# Substitutions in a nanobody against a ChlD-like protein

The target was the magnesium chelatase subunit ChlD-like protein from Burkholderiales.

Target sequence: MASGTCVHWPRTLAARGTAPLDPSHLRFRRTDPRGGVLHCVVLDCSGSMAHGEPLALAKGVLLRLLERAYQTRAEVALVCFAAGHAEVRLAPSRARRWNDDWVRPITGGGGTPLALGLARADQLLARQARQRPGQQRWLWLLTDGRSTESPPRPAWADHVVVVDVERNPVPLGRCRHLADGWGTEYRSAEAAIADPRLP

Starting nanobody (numbered sequentially along the chain): QVQLQESGGGLVQAGGSLRLSCVASGRTIEGDTSVWFRQAPGKERKFVAAIRDDITNYAESVKGRFTISRDNAKNTVHLQMNSLKPEDTAVYYCHSYDPESLAQYWGKGTQVTVSS

The two are predicted to dock like this:
């Protein structure tokens, strides 16, 4: 097992300047030797989620993720989006006890701004990539798929999982389509609750 | 008006190399997250590589073969593609987004075809 340190590439490259890279240029960061894991949850807090089972399923998934993150000493973050708005409800930090305010719906008019929520999360993940370059970054999108947007895959996540909380009698299937288009994992909410398979 | 224009695509034999360029006009892309996506015939658009400042991220399928870089003086993002495979055949799209406004910009794409 390595107790190792991670190379701090910005400081290493600054020390190198224009010279060929050699071992005397290596600078190290004081970090967890393995880099750790961040689970960034992006939660659809729209009106369609607020009425009925989709929010309860999303809460169940989030509780499982928090439980696993606590056991594995991972960090968690939460970004919520609705009503033309996206906000960070939990900045990256070690997992802690559940807070019901995290899943409180965002009320107001307007559509479900999936692209804005993902961009906000991706901005957060880009900051993490700079600060903790060895950290593995997971993004979990929890939505019922009602957005008509087709946003690009989050660029700063190492792993992306689309968790489908749709409970309509005639499902739209947009969550699976989105995950397939990104080349990323799709899970039903039930599968995620039963066995999230967190690293 | 912000515009992204890709170039450098073409036909190449398997094992060959191409260098794509994306020139931005109408805004300075230094500080943006710049991304290459690709879309194979009949498939959805997929992430290839991203760069912001001095940090990068790559899809697993291209790690070690592709290198993304940015020349801020020329307001240009590059994708160096080495050891090309037929499965790399796609239209490659340049994408950029402003971290402050979260506004997103797309190029029109450039075709890359890798023959066996």
């Amino acid at each position: 097992m390595a107790s190792g340190t991670c190379v701090h590439w910005p400081r290493t490259l600054a020390a190198r300047g224009t010279a060929p890279l050699d071992p005397s240029h290596l600078r190290f960061r004081r970090t967890d030797p393995r880099g750790g894991v961040l689970h960034c949850v992006v939660l659809d807090c729209s009106g369609s989620m607020a009425h009925g089972e989709p929010l309860a399923l999303a809460k169940g998934v989030l509780l499982r993720l928090l439980e696993r993150a606590y056991q594995t000493r991972a960090e968690v973050a939460l970004v919520c989006f609705a009503a033309g708005h996206a906000e960070v409800r939990l900045a990256p930090s070690r997992a802690r006890r559940w807070n019901d305010d995290w899943v409180r719906p965002i009320t107001g008019g307007g559509g479900t701004p999936l692209a804005l929520g993902l961009a906000r999360a991706d901005q957060l993940l880009a900051r993490q990539a700079r600060q903790r370059p060895g950290q593995q970054r997971w993004l979990w999108l929890l939505t019922d798929g009602r957005s008509t947007e087709s946003p690009p895959r989050p660029a700063w996540a190492d792993h992306v999982v689309v968790v489908d909380v749709e409970r309509n009698p005639v499902p739209l299937g947009r969550c699976r389509h989105l995950a397939d288009g990104w080349g990323t994992e799709y899970r039903s909410a039930e599968a995620a609750i039963a066995d999230p398979r967190l690293p | 008006q912000v515009q992204l224009q890709e170039s450098g695509g073409g036909l190449v034999q398997a094992g060959g190399s191409l260098r794509l360029s994306c020139v931005a006009s109408g805004r300075t892309i230094e500080g943006d997250t710049s991304v290459w996506f690709r879309q194979a015939p009949g498939k959805e658009r997929k992430f290839v590589a991203a760069i912001r400042d001095d940090i990068t991220n790559y899809a697993e399928s291209v790690k070690g073969r592709f290198t993304i870089s940015r020349d801020n003086a020329k307001n240009t993002v590059h994708l160096q593609m080495n050891s090309l495979k037929p499965e790399d055949t796609a239209v490659y799209y340049c994408h950029s987004y402003d971290p402050e406004s979260l506004a997103q910009y797309w190029g029109k794409g450039t075709q890359v075809t890798v023959s066996s």

All structures and changes in binding were predicted computationally, and none was confirmed by measurement.

## Design 1: N57→R

Provided N57→R was present in CDR2, the binder's hold on the target was predicted to tighten greatly. N57 had packed on target W156 and hydrogen-bonded to the backbone of A155. Arginine kept both contacts and added a bond to the A157 backbone. Its longer reach along this target loop probably outweighed the like charge of nearby R153 and the loss of two contacts, binder F47 with target R153 and binder D53 with target R130. This design became the baseline.

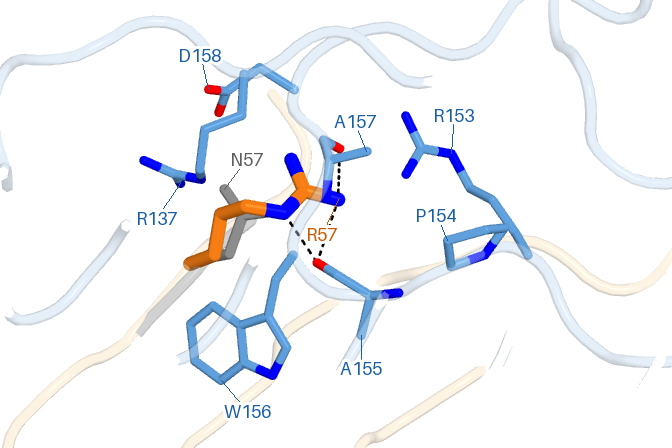
N57→R beside target R153, A155, W156 and A157, with the old side chain gray, the new one orange and target residues blue. Throughout, dashed lines are the polar contacts of just the one model drawn; only those that persist from model to model count as bonds in the text.

## Design 2: Y97→F

With Y97→F in CDR3, the binder appeared in the model to bind far less tightly. Y97 had hydrogen-bonded to target D122 in the starting design, but in the baseline it only grazed A119, D122 and Q123. Removing its hydroxyl left no reliable pose, a result those faint contacts did not explain. Tyrosine was retained.

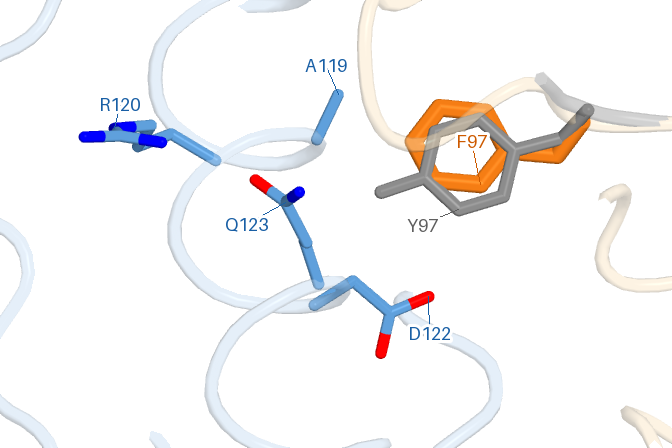
Y97→F, laid onto the baseline pose, near target A119, D122 and Q123.

## Design 3: T33→D

If the binder took on T33→D in CDR1, its engagement with the target was expected to be severely impaired. T33 had both packed against and hydrogen-bonded to target W156, whereas the aspartate variant could not be placed with confidence. Losing the methyl group and putting a charge against the indole ring may both have been costly. The substitution was dropped.

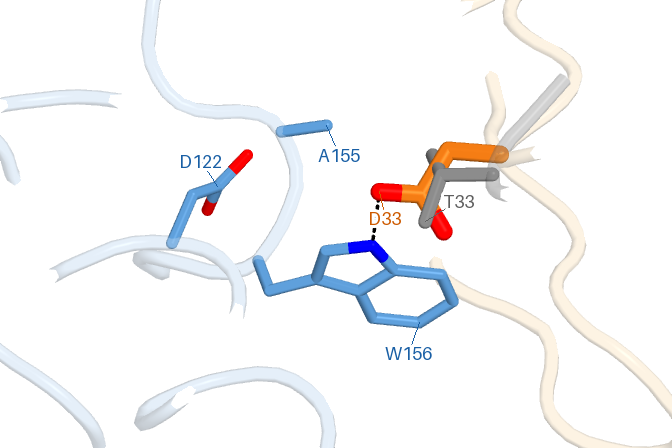
T33→D with target D122, A155 and W156.

## Design 4: P99→E

The computed effect of P99→E in CDR3 was strongly detrimental. Proline had rested on target Q123 and hydrogen-bonded to it through the backbone. The glutamate variant gave no dependable complex, perhaps because a flexible, charged side chain suited this helix surface less well than a compact nonpolar one. Proline stayed.

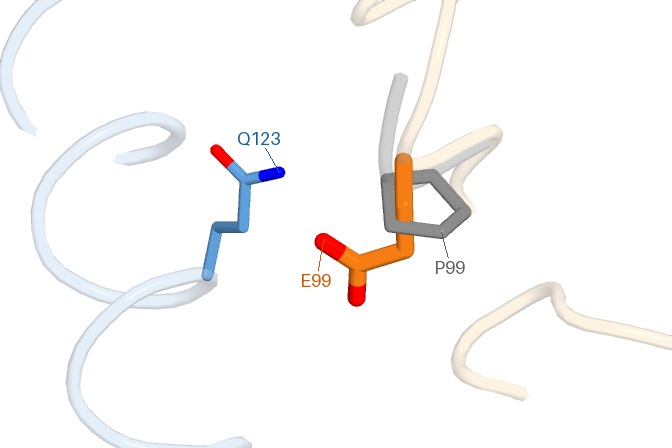
P99→E, laid onto the baseline pose, beside target Q123.

## Design 5: A50→G

By the model's reckoning, the A50→G variant was a much weaker binder than the baseline. The methyl group of this CDR2 alanine had lain against target W156, and without it the binding mode was uncertain. Glycine probably left a gap beside the ring and may also have loosened the backbone. It was not adopted.

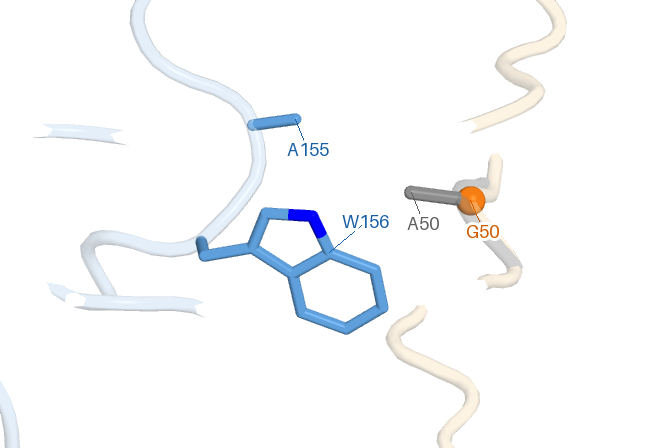
A50→G, laid onto the baseline pose, with target A155 and W156.

## Design 6: Y97→F/E100→R

With Y97→F/E100→R in CDR3, the binder was predicted to underperform the baseline by a wide margin. Y97 had lightly brushed target A119, D122 and Q123, and E100 only Q123. The variant had no convincing pose. Arginine may have been repelled by target R127, but Y97→F alone had already fared as poorly, so the charge reversal could not be judged separately. Neither substitution was kept.

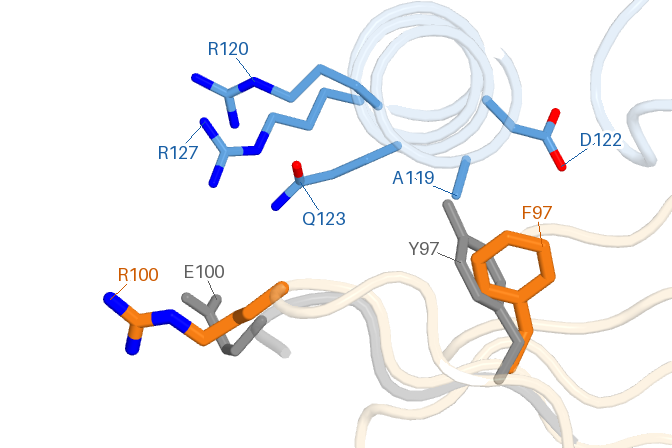
Y97→F/E100→R, laid onto the baseline pose, near target A119, D122, Q123 and R127.

## Design 7: R57→Y

Provided R57→Y was present, the binder's hold was predicted to loosen sharply. R57 had packed on target W156 and bonded to the backbone of A155 and A157. Tyrosine removed the like charge near target R153, yet no trustworthy pose emerged. A rigid ring with one hydroxyl probably could not replace arginine's several hydrogen-bond donors. Arginine remained.

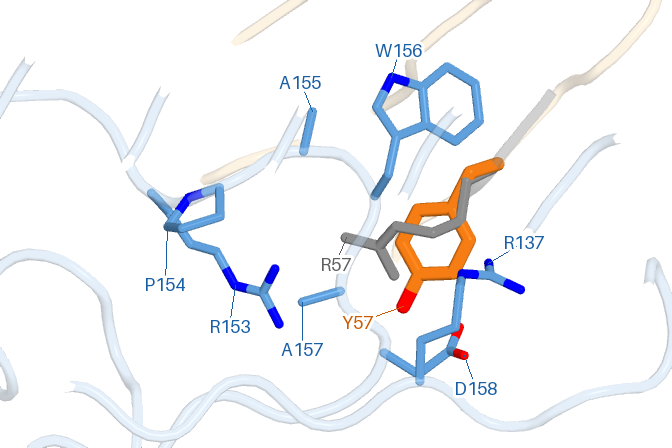
R57→Y, laid onto the baseline pose, along target R153 to D158.

## Design 8: D54→G/L102→Y

With D54→G/L102→Y, the modelled binder appeared to bind much less tightly. In CDR2, D54 had formed a salt bridge with target R130, while in CDR3, L102 had packed on target L116, A119 and R120. The variant could not be positioned reliably. Either the lost charge or a bulkier ring against the helix could have been responsible, and both were discarded.

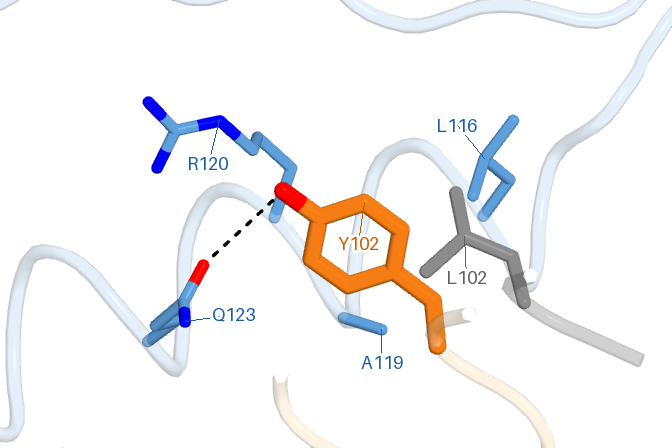
L102→Y with target L116, A119, R120 and Q123.

## Design 9: R52→L/Y97→F

If the binder took on R52→L/Y97→F, its engagement was expected to be greatly enhanced. R52 in CDR2 had packed on target W156 but sat close to the like charge of R127. Leucine removed that charge and packed on A126, R130 and W156. F97 settled on target A119 and Q123, which tyrosine had only skimmed, and the salt bridge to target R130 passed from binder D54 to D53.

Because Y97→F alone had fared badly on the same baseline, R52→L evidently made the difference, probably by relieving repulsion and improving nonpolar packing. Leucine was not tested alone, so whether F97 helped alongside it remained open. The pair was carried forward as the new baseline.

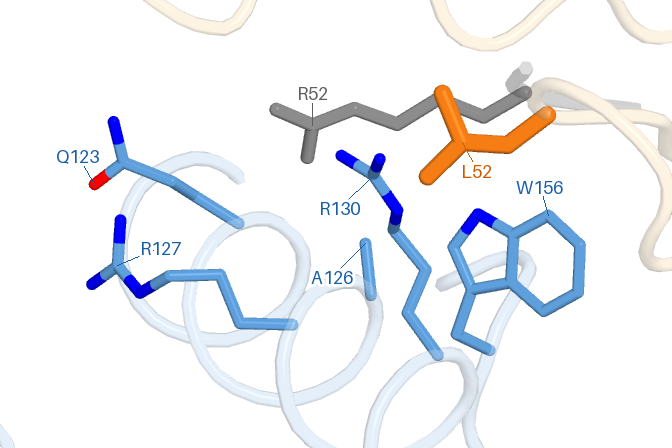
R52→L among target A126, R127, R130 and W156.

## Design 10: D53→Q

The predicted effect of D53→Q in CDR2 was markedly detrimental. Aspartate's salt bridge with target R130 became a hydrogen bond from neutral glutamine. The contact survived without its charge pairing, which suggested that the negative charge itself mattered. Aspartate was retained.

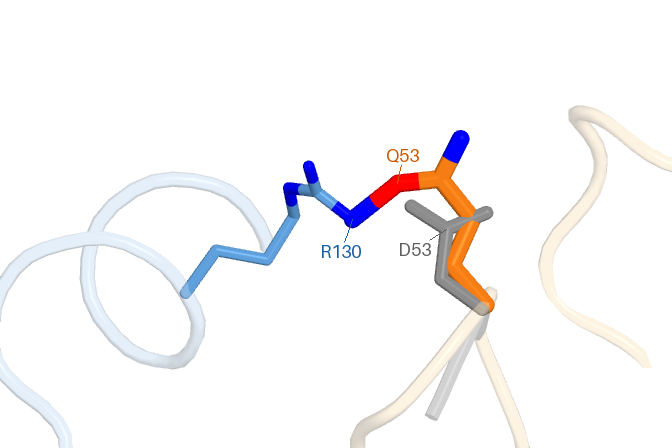
D53→Q beside target R130, with the old binder laid onto the new pose.

## Design 11: T56→F/F97→L

By the model's reckoning, the T56→F/F97→L variant was about as good a binder as the baseline. Position 56 in CDR2 made only marginal contact with target W156 as either residue. L97 merely grazed target A119, giving up phenylalanine's packing on A119 and Q123, and binder L52 lost its contact with target R130. In possible compensation, binder E44 hydrogen-bonded to target H177, while binder D53 packed on R130 and D54 regained its salt bridge there. The baseline was unchanged.

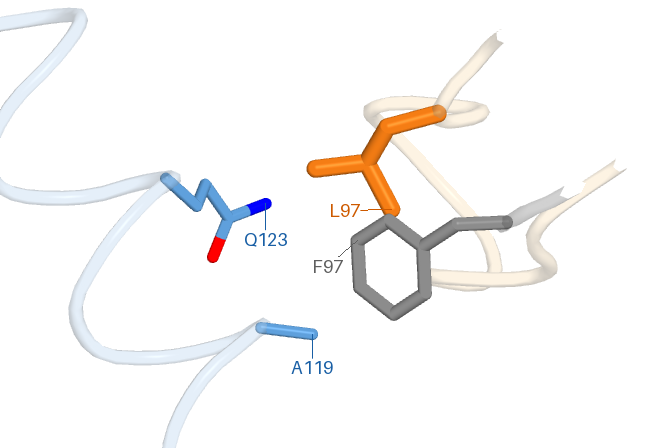
F97→L with target A119 and Q123.

## Design 12: L52→W

With L52→W in place, the binder was computed to fall far short of the baseline. Leucine had fitted among target A126, R130 and W156, whereas tryptophan yielded no credible pose. Its double ring was probably too large for the space between helix and loop. Leucine stayed.

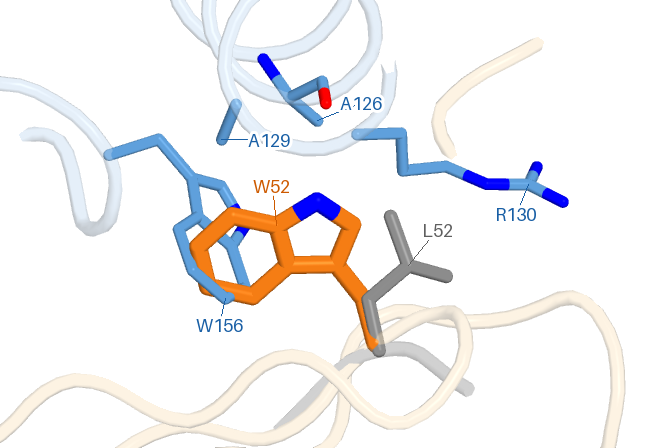
L52→W, laid onto the baseline pose, among target A126, A129, R130 and W156.

## Design 13: L102→N

Provided L102→N was present, the binder's hold was expected to loosen considerably. L102 had lain across target A119, R120 and Q123, and the asparagine variant had no well-defined pose. Although similar in size, a polar amide was probably a poor match for the alanine methyl and the aliphatic parts of its neighbors. It was not kept.

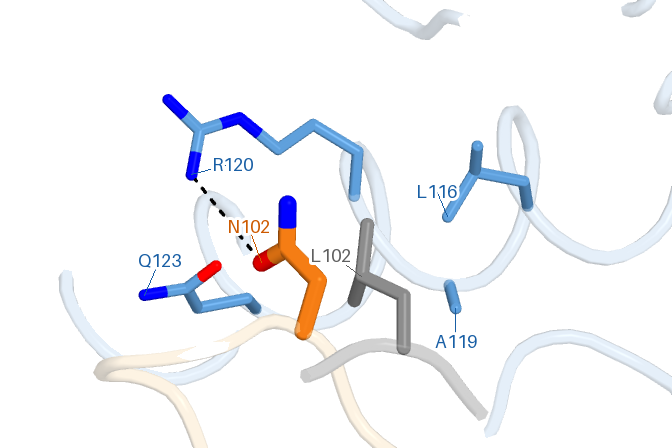
L102→N with target L116, A119, R120 and Q123.

## Design 14: Q104→D

With Q104→D in CDR3, the binder appeared in the prediction to bind far less tightly. Glutamine had just reached target A119 and P152, and aspartate brushed only P152. Binder R57 gained a salt bridge with target D158, but binder F37, L52 and F97 lost their packing on target P152, R130 and Q123, respectively. The weak local contacts explained little, and the scattered losses suggested a shift in how the binder sat. Glutamine was retained.

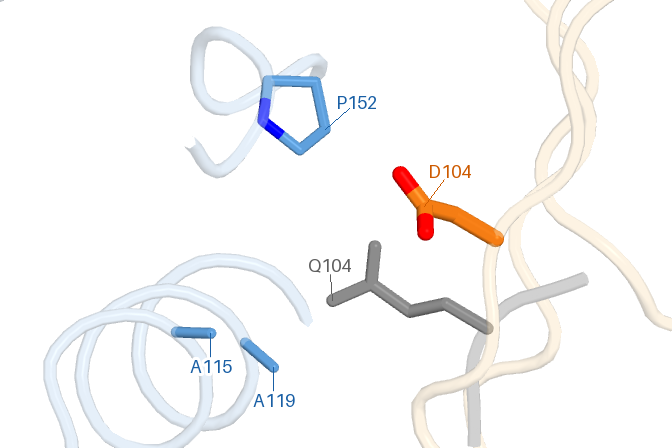
Q104→D near target A115, A119 and P152.

## Design 15: P99→V

If the binder took on P99→V, its engagement was predicted to be enhanced. In this baseline, proline contributed only a backbone hydrogen bond to target Q123. Valine kept that bond and packed on Q123 and A126. Nearby, binder F97 gained packing on target D122, and binder E100 formed a salt bridge with target R127. Unlike glutamate, a small branched hydrocarbon seemed to fit the helix surface and let CDR3 sit closer. This design became the baseline.

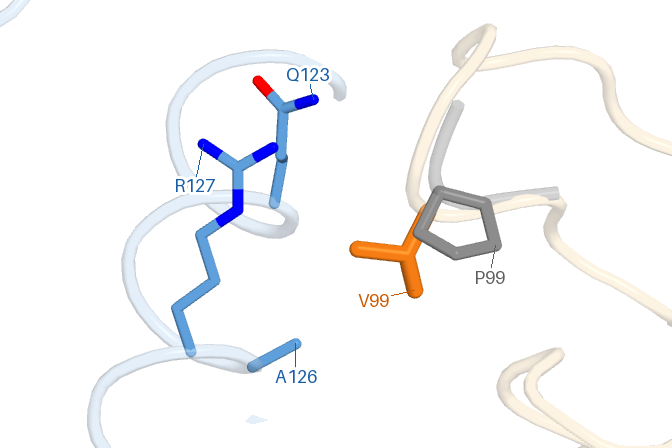
P99→V with target Q123, A126 and R127, with the old binder laid onto the new pose.

## Design 16: R57→N

The modelled effect of the reversion R57→N was strongly detrimental. Asparagine kept the bond to the target A155 backbone and the packing on W156, but lost arginine's bond to A157 and its packing on A157 and D158. Binder L52 also lost contact with target A126, and binder V99 its packing on Q123 and A126. As in Design 1, reach along the loop seemed to matter more than the like charge of target R153. Arginine remained.

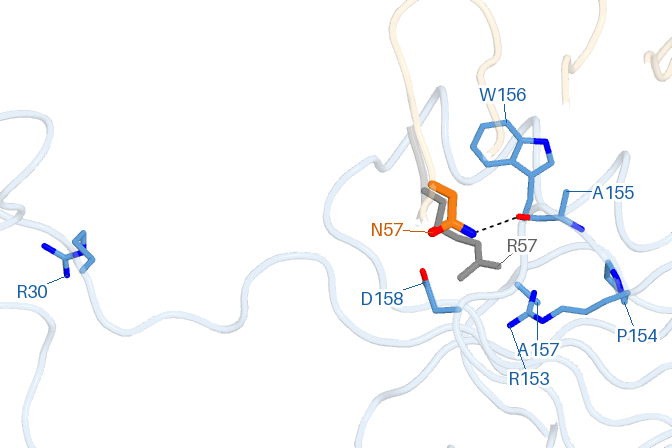
R57→N along target R153 to D158.

## Design 17: L52→F/D53→L

By the model's reckoning, the L52→F/D53→L variant was a far weaker binder than the baseline. F52 still packed on target A126 and W156 but no longer on R130, and L53 packed on R130 in place of the salt bridge. Binder D54 took over that bridge, while binder V99 lost its packing on target Q123 and A126. Extra bulk at 52 and lost charge at 53 each echoed an earlier result, but their shares could not be separated. Neither was adopted.

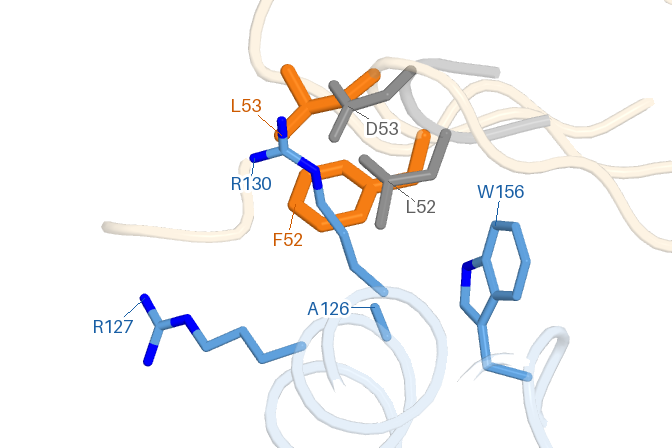
L52→F/D53→L with target A126, R127, R130 and W156.

## Final design and the target's preferences

The best design was Design 15, carrying R52→L/N57→R/Y97→F/P99→V. It had a confidently modelled interface and was predicted to bind far better than the starting nanobody.

Final sequence: QVQLQESGGGLVQAGGSLRLSCVASGRTIEGDTSVWFRQAPGKERKFVAAILDDITRYAESVKGRFTISRDNAKNTVHLQMNSLKPEDTAVYYCHSFDVESLAQYWGKGTQVTVSS

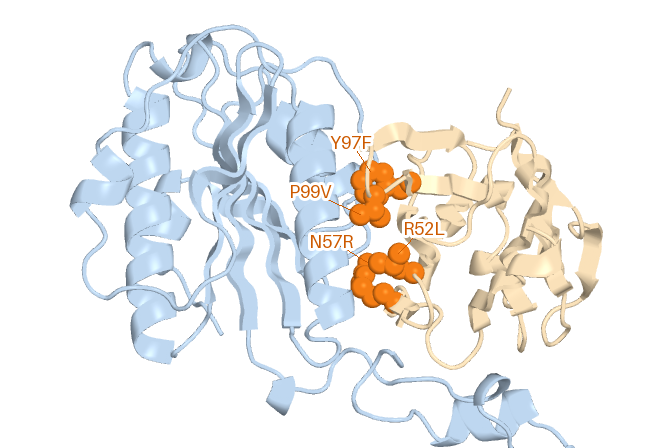
The whole final complex, with the target pale blue, the binder pale orange and side chains that differ from the start as orange spheres.

The predictions favored close packing around target W156, supplied by binder T33, A50, L52, I55 and R57. Position 33 preferred threonine to aspartate, and position 50 benefited from its methyl group. Position 52 favored a medium-sized aliphatic residue, and position 57 a long hydrogen-bond donor that reached the target backbone at A155 and A157. Binder framework residues F37, F47 and W106 covered the adjoining target P152, R153 and A155.

Along the target helix from A119 to R130, the predictions favored nonpolar binder side chains, namely valine at 99, leucine at 102 and, in the company of L52, phenylalanine at 97. Acidic binder residues paired with the helix's arginines, D53 with R130 and E100 with R127.

They disfavored arginine or tryptophan at binder position 52, a neutral residue at 53, asparagine or tyrosine at 57, asparagine at 102, and the acids tried at 33, 99 and 104. Despite the target's many arginines, negative charge was favored only where it could pair directly with one of them.